Substitutions in a nanobody against a RusA-like endonuclease

The target is a RusA-like endonuclease from Alphaproteobacteria, a member of a family that resolves Holliday junctions in DNA. The site lay along one face of a helix, with a neighboring strand and loop at its edge.

Target sequence: MTITLLGEPKSTSHIYHYHCKFGRPAGYMTAAGKALKEDYQWQARSQWSGPPLAGPLCVEVTLFFGTRRKADIDNFNKLWADALTGIAYEDDSQIERLTIVKGYDKARPRVEVALSPLVG

Starting nanobody sequence: EVQLVESGGGLVQPGGSLRLSCAASGSTVSSNPNAWYRQAPGKGRELVAGITTSGGTSYADSVKGRFTISRDNAKNTLYLQMNSLRPEDTAVYYCAFLIRDAELKRYGFYWGQGTLVTVSS

Structure prediction before any mutation:
Amino acid sequence: MTITLLGEPKSTSHIYHYHCKFGRPAGYMTAAGKALKEDYQWQARSQWSGPPLAGPLCVEVTLFFGTRRKADIDNFNKLWADALTGIAYEDDSQIERLTIVKGYDKARPRVEVALSPLVG
Amino acid sequence: EVQLVESGGGLVQPGGSLRLSCAASGSTVSSNPNAWYRQAPGKGRELVAGITTSGGTSYADSVKGRFTISRDNAKNTLYLQMNSLRPEDTAVYYCAFLIRDAELKRYGFYWGQGTLVTVSS
Repeated sequence: MTITLLGEPKSTSHIYHYHCKFGRPAGYMTAAGKALKEDYQWQARSQWSGPPLAGPLCVEVTLFFGTRRKADIDNFNKLWADALTGIAYEDDSQIERLTIVKGYDKARPRVEVALSPLVG
Repeated sequence: EVQLVESGGGLVQPGGSLRLSCAASGSTVSSNPNAWYRQAPGKGRELVAGITTSGGTSYADSVKGRFTISRDNAKNTLYLQMNSLRPEDTAVYYCAFLIRDAELKRYGFYWGQGTLVTVSS
């Protein structure tokens, strides 16, 4: 099963703000992050039929950036994974194998998420 | 070919109301998910409201309780009722359809040209 989330991929630092409160890390989602998560959730609900997948999952995600740039691609997975929770799966801890692929598409920047049951 | 034409934008005072319309051709509002997006000057485009083919609605937190998305399948038209408008709602509003391309087996957005909403205090 494949979900397409249209829009420029955004890093965790773009969607979350972290700071120390009383010597401890504290974080919250920025307004831009909340808006993008709501966008992804609407797109995912529009594509997903049936209940969330149960059990362990294998996921391949392709991050299609709108520009050719250096990107630390392991930092671009928090948002899509959070947005699909409760839609494609119940908890992102179900993801036991993750493949991250970097792509480029100036006309259609997006995140493509392919999900399958983990079989072995 | 899919064409989306927005109308109903304009200049309005804070607290006022506007109704945006998006007339569609080349595809139907009932067969595709539809949405309104907006883009304020110097900002990225953001989702305002979305509706699924089954009629489920979603709203950005900033507009919840003030804006209502709806569609008229007979007129093939998507609407956004905007009440209690604020200066921060000033933006170009875009109608969007999320359409699956059967040959590419991928979803893409189809966009209108946008309609300007200005809320001035």

All structures and binding outcomes described here were computed, not measured. Residues are numbered sequentially along each chain, without an antibody numbering scheme.

In the starting model, the binder's P33, A35, L47, S58 and F109 surrounded W42 on the target helix, while its framework residue Y37 hydrogen-bonded to target D39. CDR3 reached across to T4 and L6 on the target strand and R108 in the loop. Each candidate was made from the best design so far, called the parent, and compared with it.

The first candidate, G108L/F109L in CDR3, ranked far worse than the starting design. Binder G108 had only grazed target L6 and R108, whereas F109 had rested against L6, W42 and Q43. The double leucine variant could not be placed reliably on the target. It added bulk at a glycine and removed an aromatic ring at once, so neither change could be singled out.

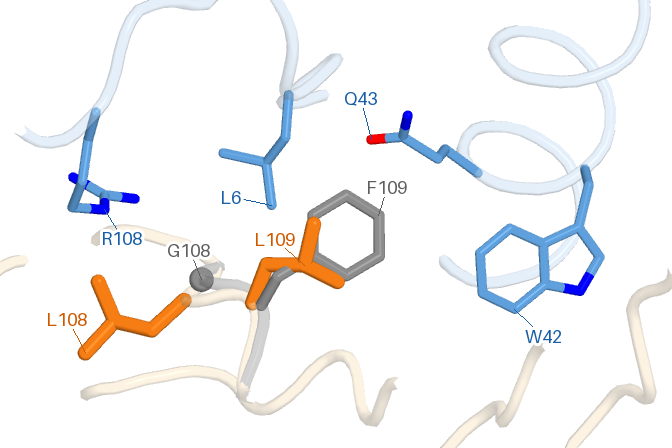
G108L/F109L near target L6, W42, Q43 and R108, with old side chains in gray, new ones in orange and target residues in blue. The close-ups each come from a single predicted structure, whose polar contacts are dashed; the description keeps to bonds found in a majority of the models.

With A35K in CDR1, predicted affinity fell steeply. The binder's alanine had set its methyl group against target W42, and the lysine variant had no dependable bound model. A long, charged side chain probably could not be accommodated in that space, even with the acidic target D39 nearby.

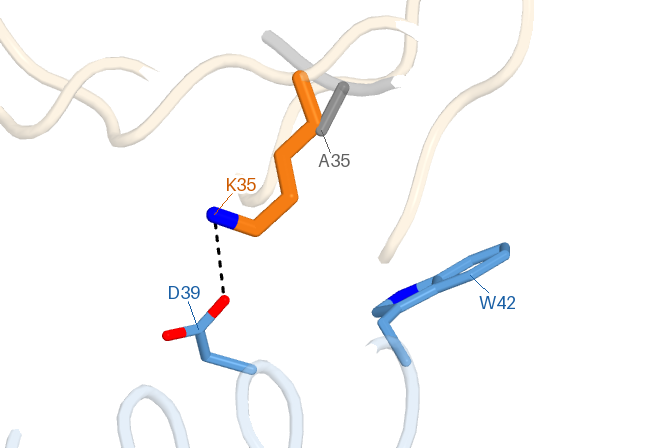
A35K beside target D39 and W42.

Y107V in CDR3 scored above the parent. The tyrosine had touched target T4 and Q47 and formed a backbone hydrogen bond with target R108. Valine kept the T4 contact and the hydrogen bond but lost Q47, while binder R106 no longer lay close to the similarly charged target R110. Reduced repulsion may have helped, as may valine's preference for an extended backbone. This candidate became the parent.

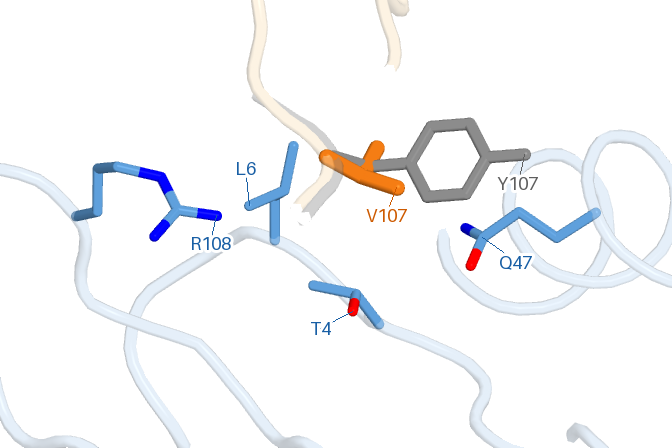
Y107V with target T4, L6, Q47 and R108.

P33I, in CDR1, came out far behind in the prediction. The proline had nestled against target W42 and S46, but with isoleucine the binder's position became uncertain. Although both residues are nonpolar, proline is more compact and restrains the backbone, and either property may have mattered.

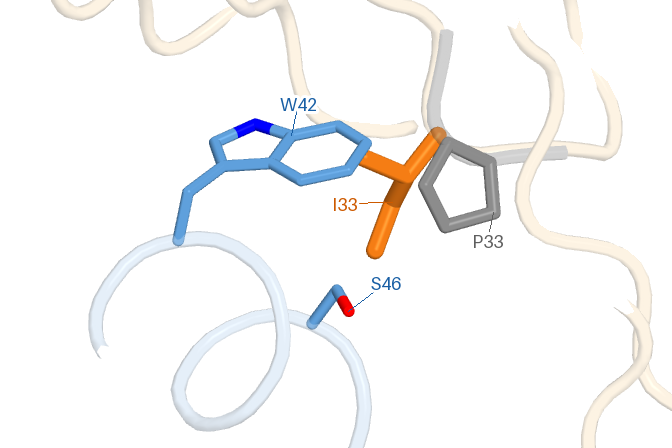
P33I next to target W42 and S46.

The CDR3 substitution F109W was predicted to destabilize the complex greatly. Tryptophan touched target L6, W42 and Q43 just as phenylalanine had, so the contacts did not explain the loss. The larger ring system may have fitted poorly between the strand and helix.

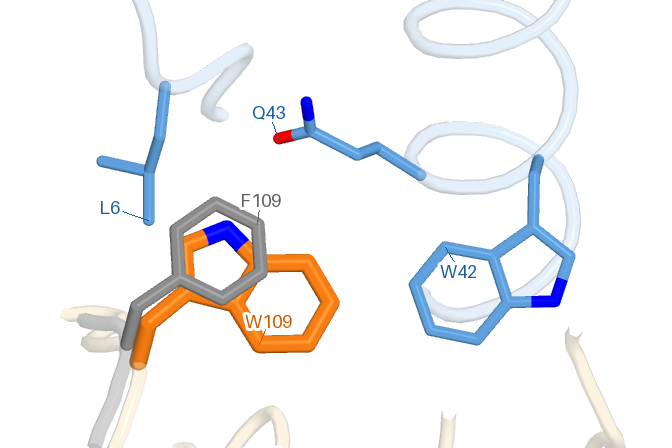
F109W among target L6, W42 and Q43.

G108P, also in CDR3, scored far below the parent. The glycine had made only slight contact with target L6, yet the proline variant yielded no trustworthy complex. Glycine can adopt backbone angles that proline cannot, and the loop may have needed these to position the residues on either side.

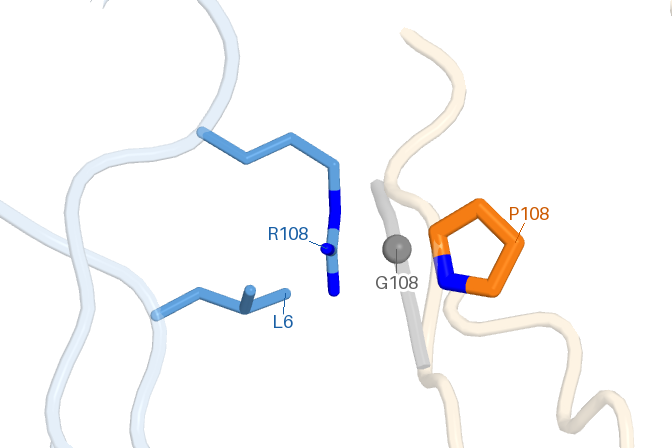
G108P near target L6 and R108.

Combining P33T in CDR1 with G50H in CDR2 lowered predicted affinity sharply. Binder P33 had lain against target W42 and S46, and G50 had just brushed W42. No convincing binding arrangement emerged after the change. Losing the proline and crowding the tryptophan with a histidine were both plausible causes.

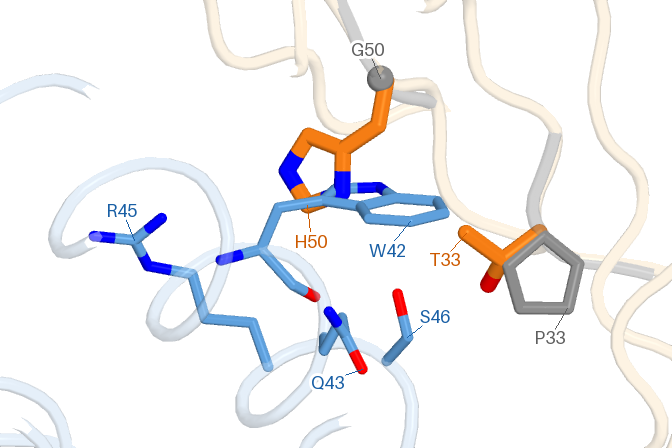
P33T/G50H with target W42, Q43, R45 and S46.

N34G/I51L, spanning CDR1 and CDR2, ranked much worse. Both original binder residues had only marginal contact with target W42, and the variant's placement was unreliable. So little direct contact was at stake that an effect on the nanobody's own loop structure seemed more likely, though the substitutions were not separated.

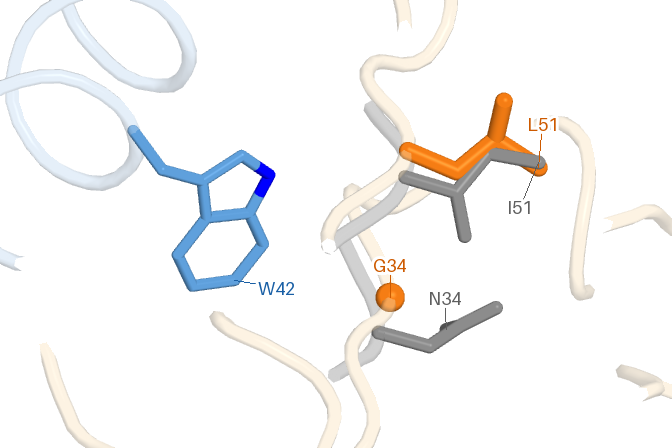
N34G/I51L beside target W42.

G50A/F109L, in CDR2 and CDR3, fell far below the parent in the prediction. Binder G50 had skimmed target W42, and F109 had bridged L6, W42 and Q43, but the variant found no well-defined position. The added methyl may have crowded W42, or branched leucine may have been a poor replacement for the flat ring. Both G50 and F109L had now featured in two large losses, always with another change.

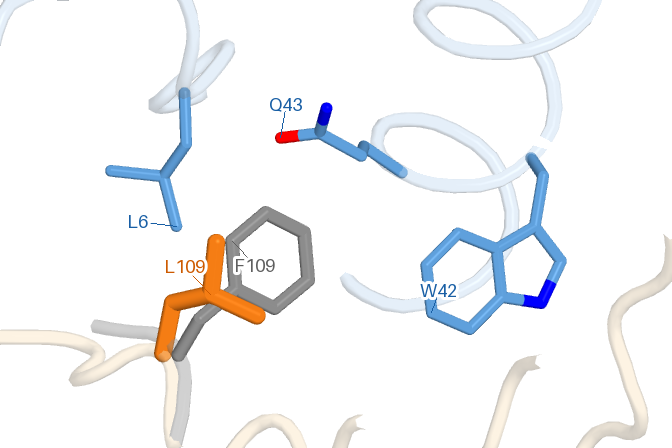
F109L, from G50A/F109L, with target L6, W42 and Q43.

For I51L/F109M, again in CDR2 and CDR3, predicted affinity rose. Binder position 51 remained at the fringe of target W42, while methionine kept the contacts with L6 and W42 and gave up Q43. Its flexible, unbranched chain may have suited this nonpolar space, although the gain could not be assigned to either substitution alone. Leucine was evidently tolerable at 51, casting suspicion on N34G in the earlier pair. Both substitutions joined Y107V in the new parent.

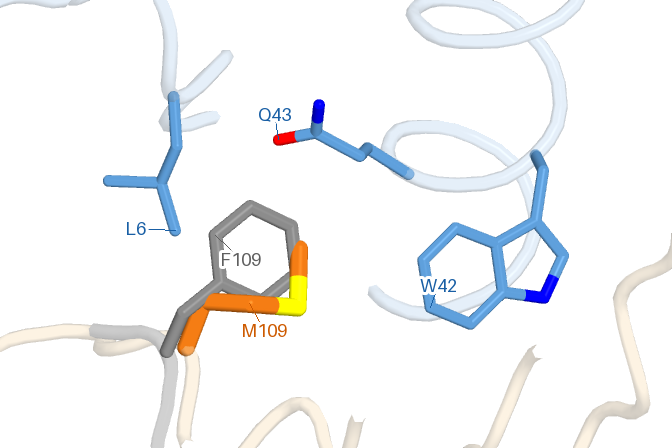
F109M, from I51L/F109M, with target L6, W42 and Q43.

The CDR2 pair L51V/T52F was predicted to stabilize the complex. Valine, like leucine, hardly reached target W42. Threonine had only grazed W42 and S46, whereas phenylalanine settled against W42, R45 and S46. Elsewhere, binder D61 gained contact and a salt bridge with target K34, and binder M109 picked up Q43. An aromatic ring suits a surface of tryptophan and arginine, making F52 the likelier contributor, but it was not tested alone. The pair was carried forward.

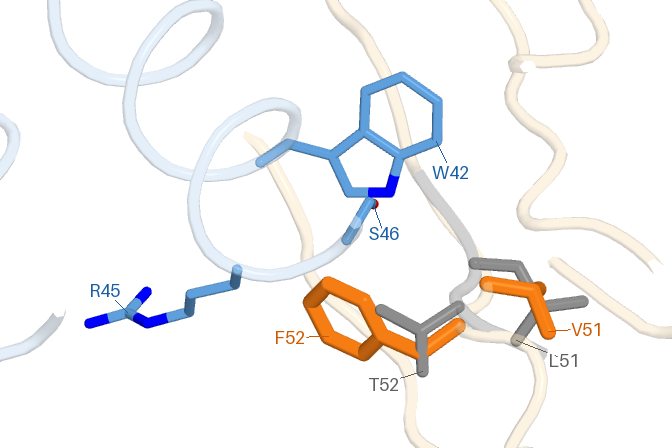
L51V/T52F beside target W42, R45 and S46.

S58F, in CDR2, left predicted affinity about the same. In this parent the serine only just reached target W42, while phenylalanine spread over E38, Q41 and W42. Covering the polar E38 and Q41 with a nonpolar ring may have offset the benefit of extra contact. The parent kept its serine.

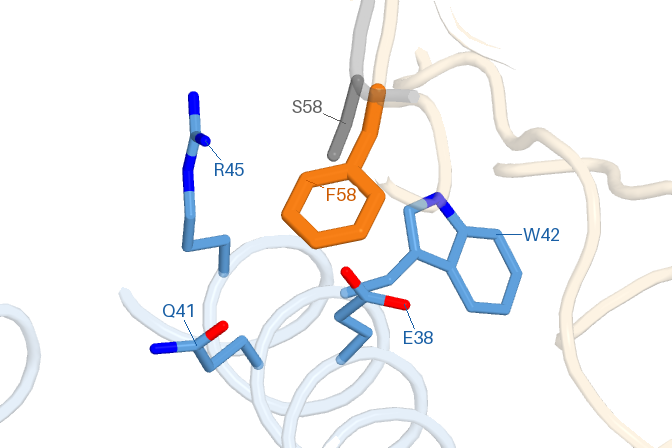
S58F with target E38, Q41, W42 and R45.

R106F in CDR3 ranked far below the parent. The binder's arginine had sat near target R108, an apparently unfavorable meeting of positive charges, yet replacing it left the complex poorly defined. The contacts offered no explanation, though the arginine may have helped the loop hold its shape.

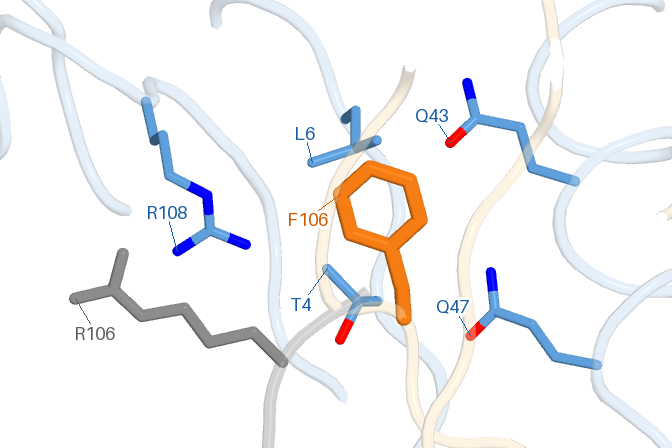
R106F near target T4, L6, Q43, Q47 and R108.

On its own, the CDR3 substitution G108L caused a large drop in predicted affinity. Glycine had lightly touched target L6, whereas leucine made no consistent target contact and the nanobody bound differently in the model. Together with the proline result, this suggested that the loop needed glycine's small size or backbone freedom.

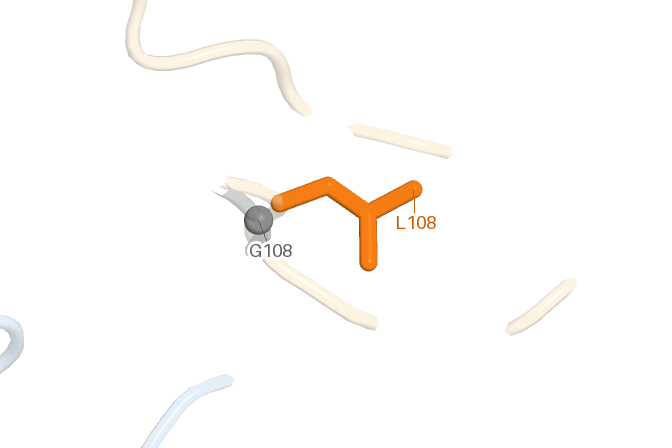
G108L, with no target residue near enough to be drawn.

R106F/V107Y, both in CDR3, scored below the parent. Phenylalanine replaced the close approach of like charges with packing against target R108. The restored tyrosine touched target T4 and Q47 and kept the backbone hydrogen bond to R108, all of which valine also did in this parent. These reasonable contacts did not account for the decline, which was milder than with R106F alone but agreed with the earlier preferences for arginine and valine.

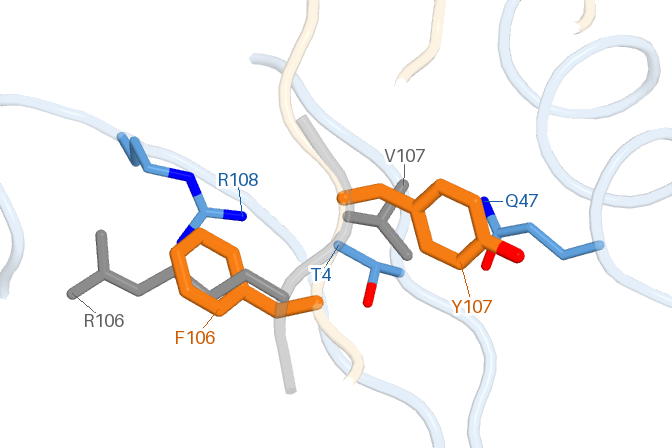
R106F/V107Y with target T4, Q47 and R108.

S58F/R106F, in CDR2 and CDR3, finished well behind in the prediction, by a large margin. The nanobody took up a different orientation, with F58 against target W42, which serine had scarcely reached, and F106 away from target R108 and against R45, G86 and I87. Given the two single substitutions, R106F was the more likely cause.

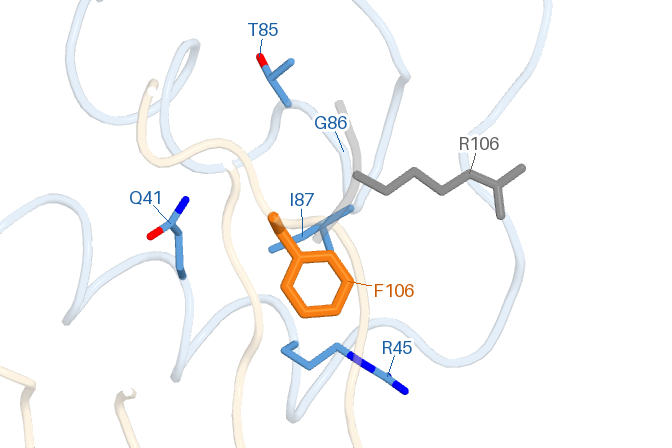
R106F, from S58F/R106F, with target Q41, R45, T85, G86 and I87.

V107Y/G108L in CDR3 was predicted to destabilize the complex severely. Leucine leaned on target R108, whereas glycine had grazed L6. Tyrosine retained target Q47 but lost valine's T4 contact and backbone hydrogen bond to R108. Replacing the glycine may have pulled its neighbor out of position, since tyrosine had made those contacts whenever G108 was present.

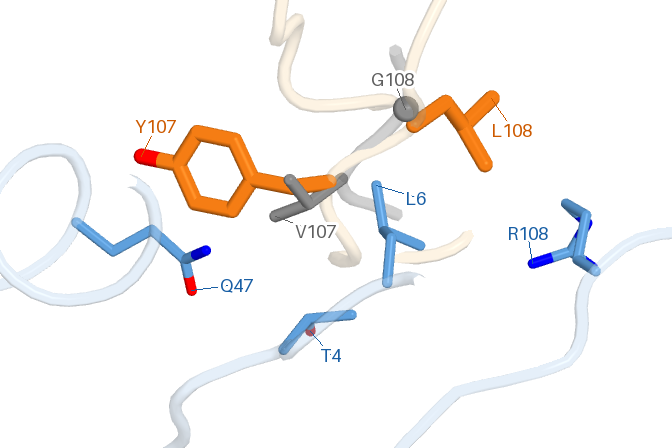
V107Y/G108L with target T4, L6, Q47 and R108.

The best design overall was the parent produced by L51V/T52F. It differed from the start by I51V/T52F/Y107V/F109M and ranked far better, with a confidently predicted interface.

Final nanobody sequence: EVQLVESGGGLVQPGGSLRLSCAASGSTVSSNPNAWYRQAPGKGRELVAGVFTSGGTSYADSVKGRFTISRDNAKNTLYLQMNSLRPEDTAVYYCAFLIRDAELKRVGMYWGQGTLVTVSS

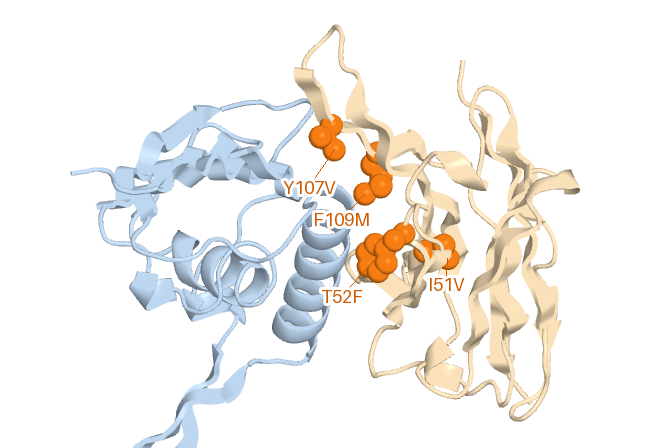
The final complex, with the target in pale blue, the binder in pale orange and side chains that differ from the start as orange spheres.

The predictions favored a binder that enclosed target W42 with closely fitting nonpolar side chains. Binder P33 and A35 supplied compact surfaces, joined by L47 and L98. An aromatic residue at 52 extended the cover to target R45 and S46, and a flexible methionine at 109 linked W42 to L6 and Q43, although both arrived alongside changes at 51. Farther along the helix, the favored design used polar framework residues: binder Y37 hydrogen-bonded to target D39, and binder D61 formed a salt bridge with target K34 and a backbone hydrogen bond with E38, despite sharing the latter's negative charge.

At the strand and loop, the predictions favored a small, branched valine at binder 107, touching target T4 and Q47 and keeping its backbone hydrogen bond to target R108, with arginine before it and glycine after it. They argued against replacing binder P33 or G108, or introducing lysine at 35, phenylalanine at 106 or tryptophan at 109. Changes to binder N34 or G50 and leucine at 109 also looked risky, though they were seen only in pairs. Extra bulk at 58 brought no predicted gain, so a good fit around target W42 and a preserved CDR3 shape appeared to matter more than added contact.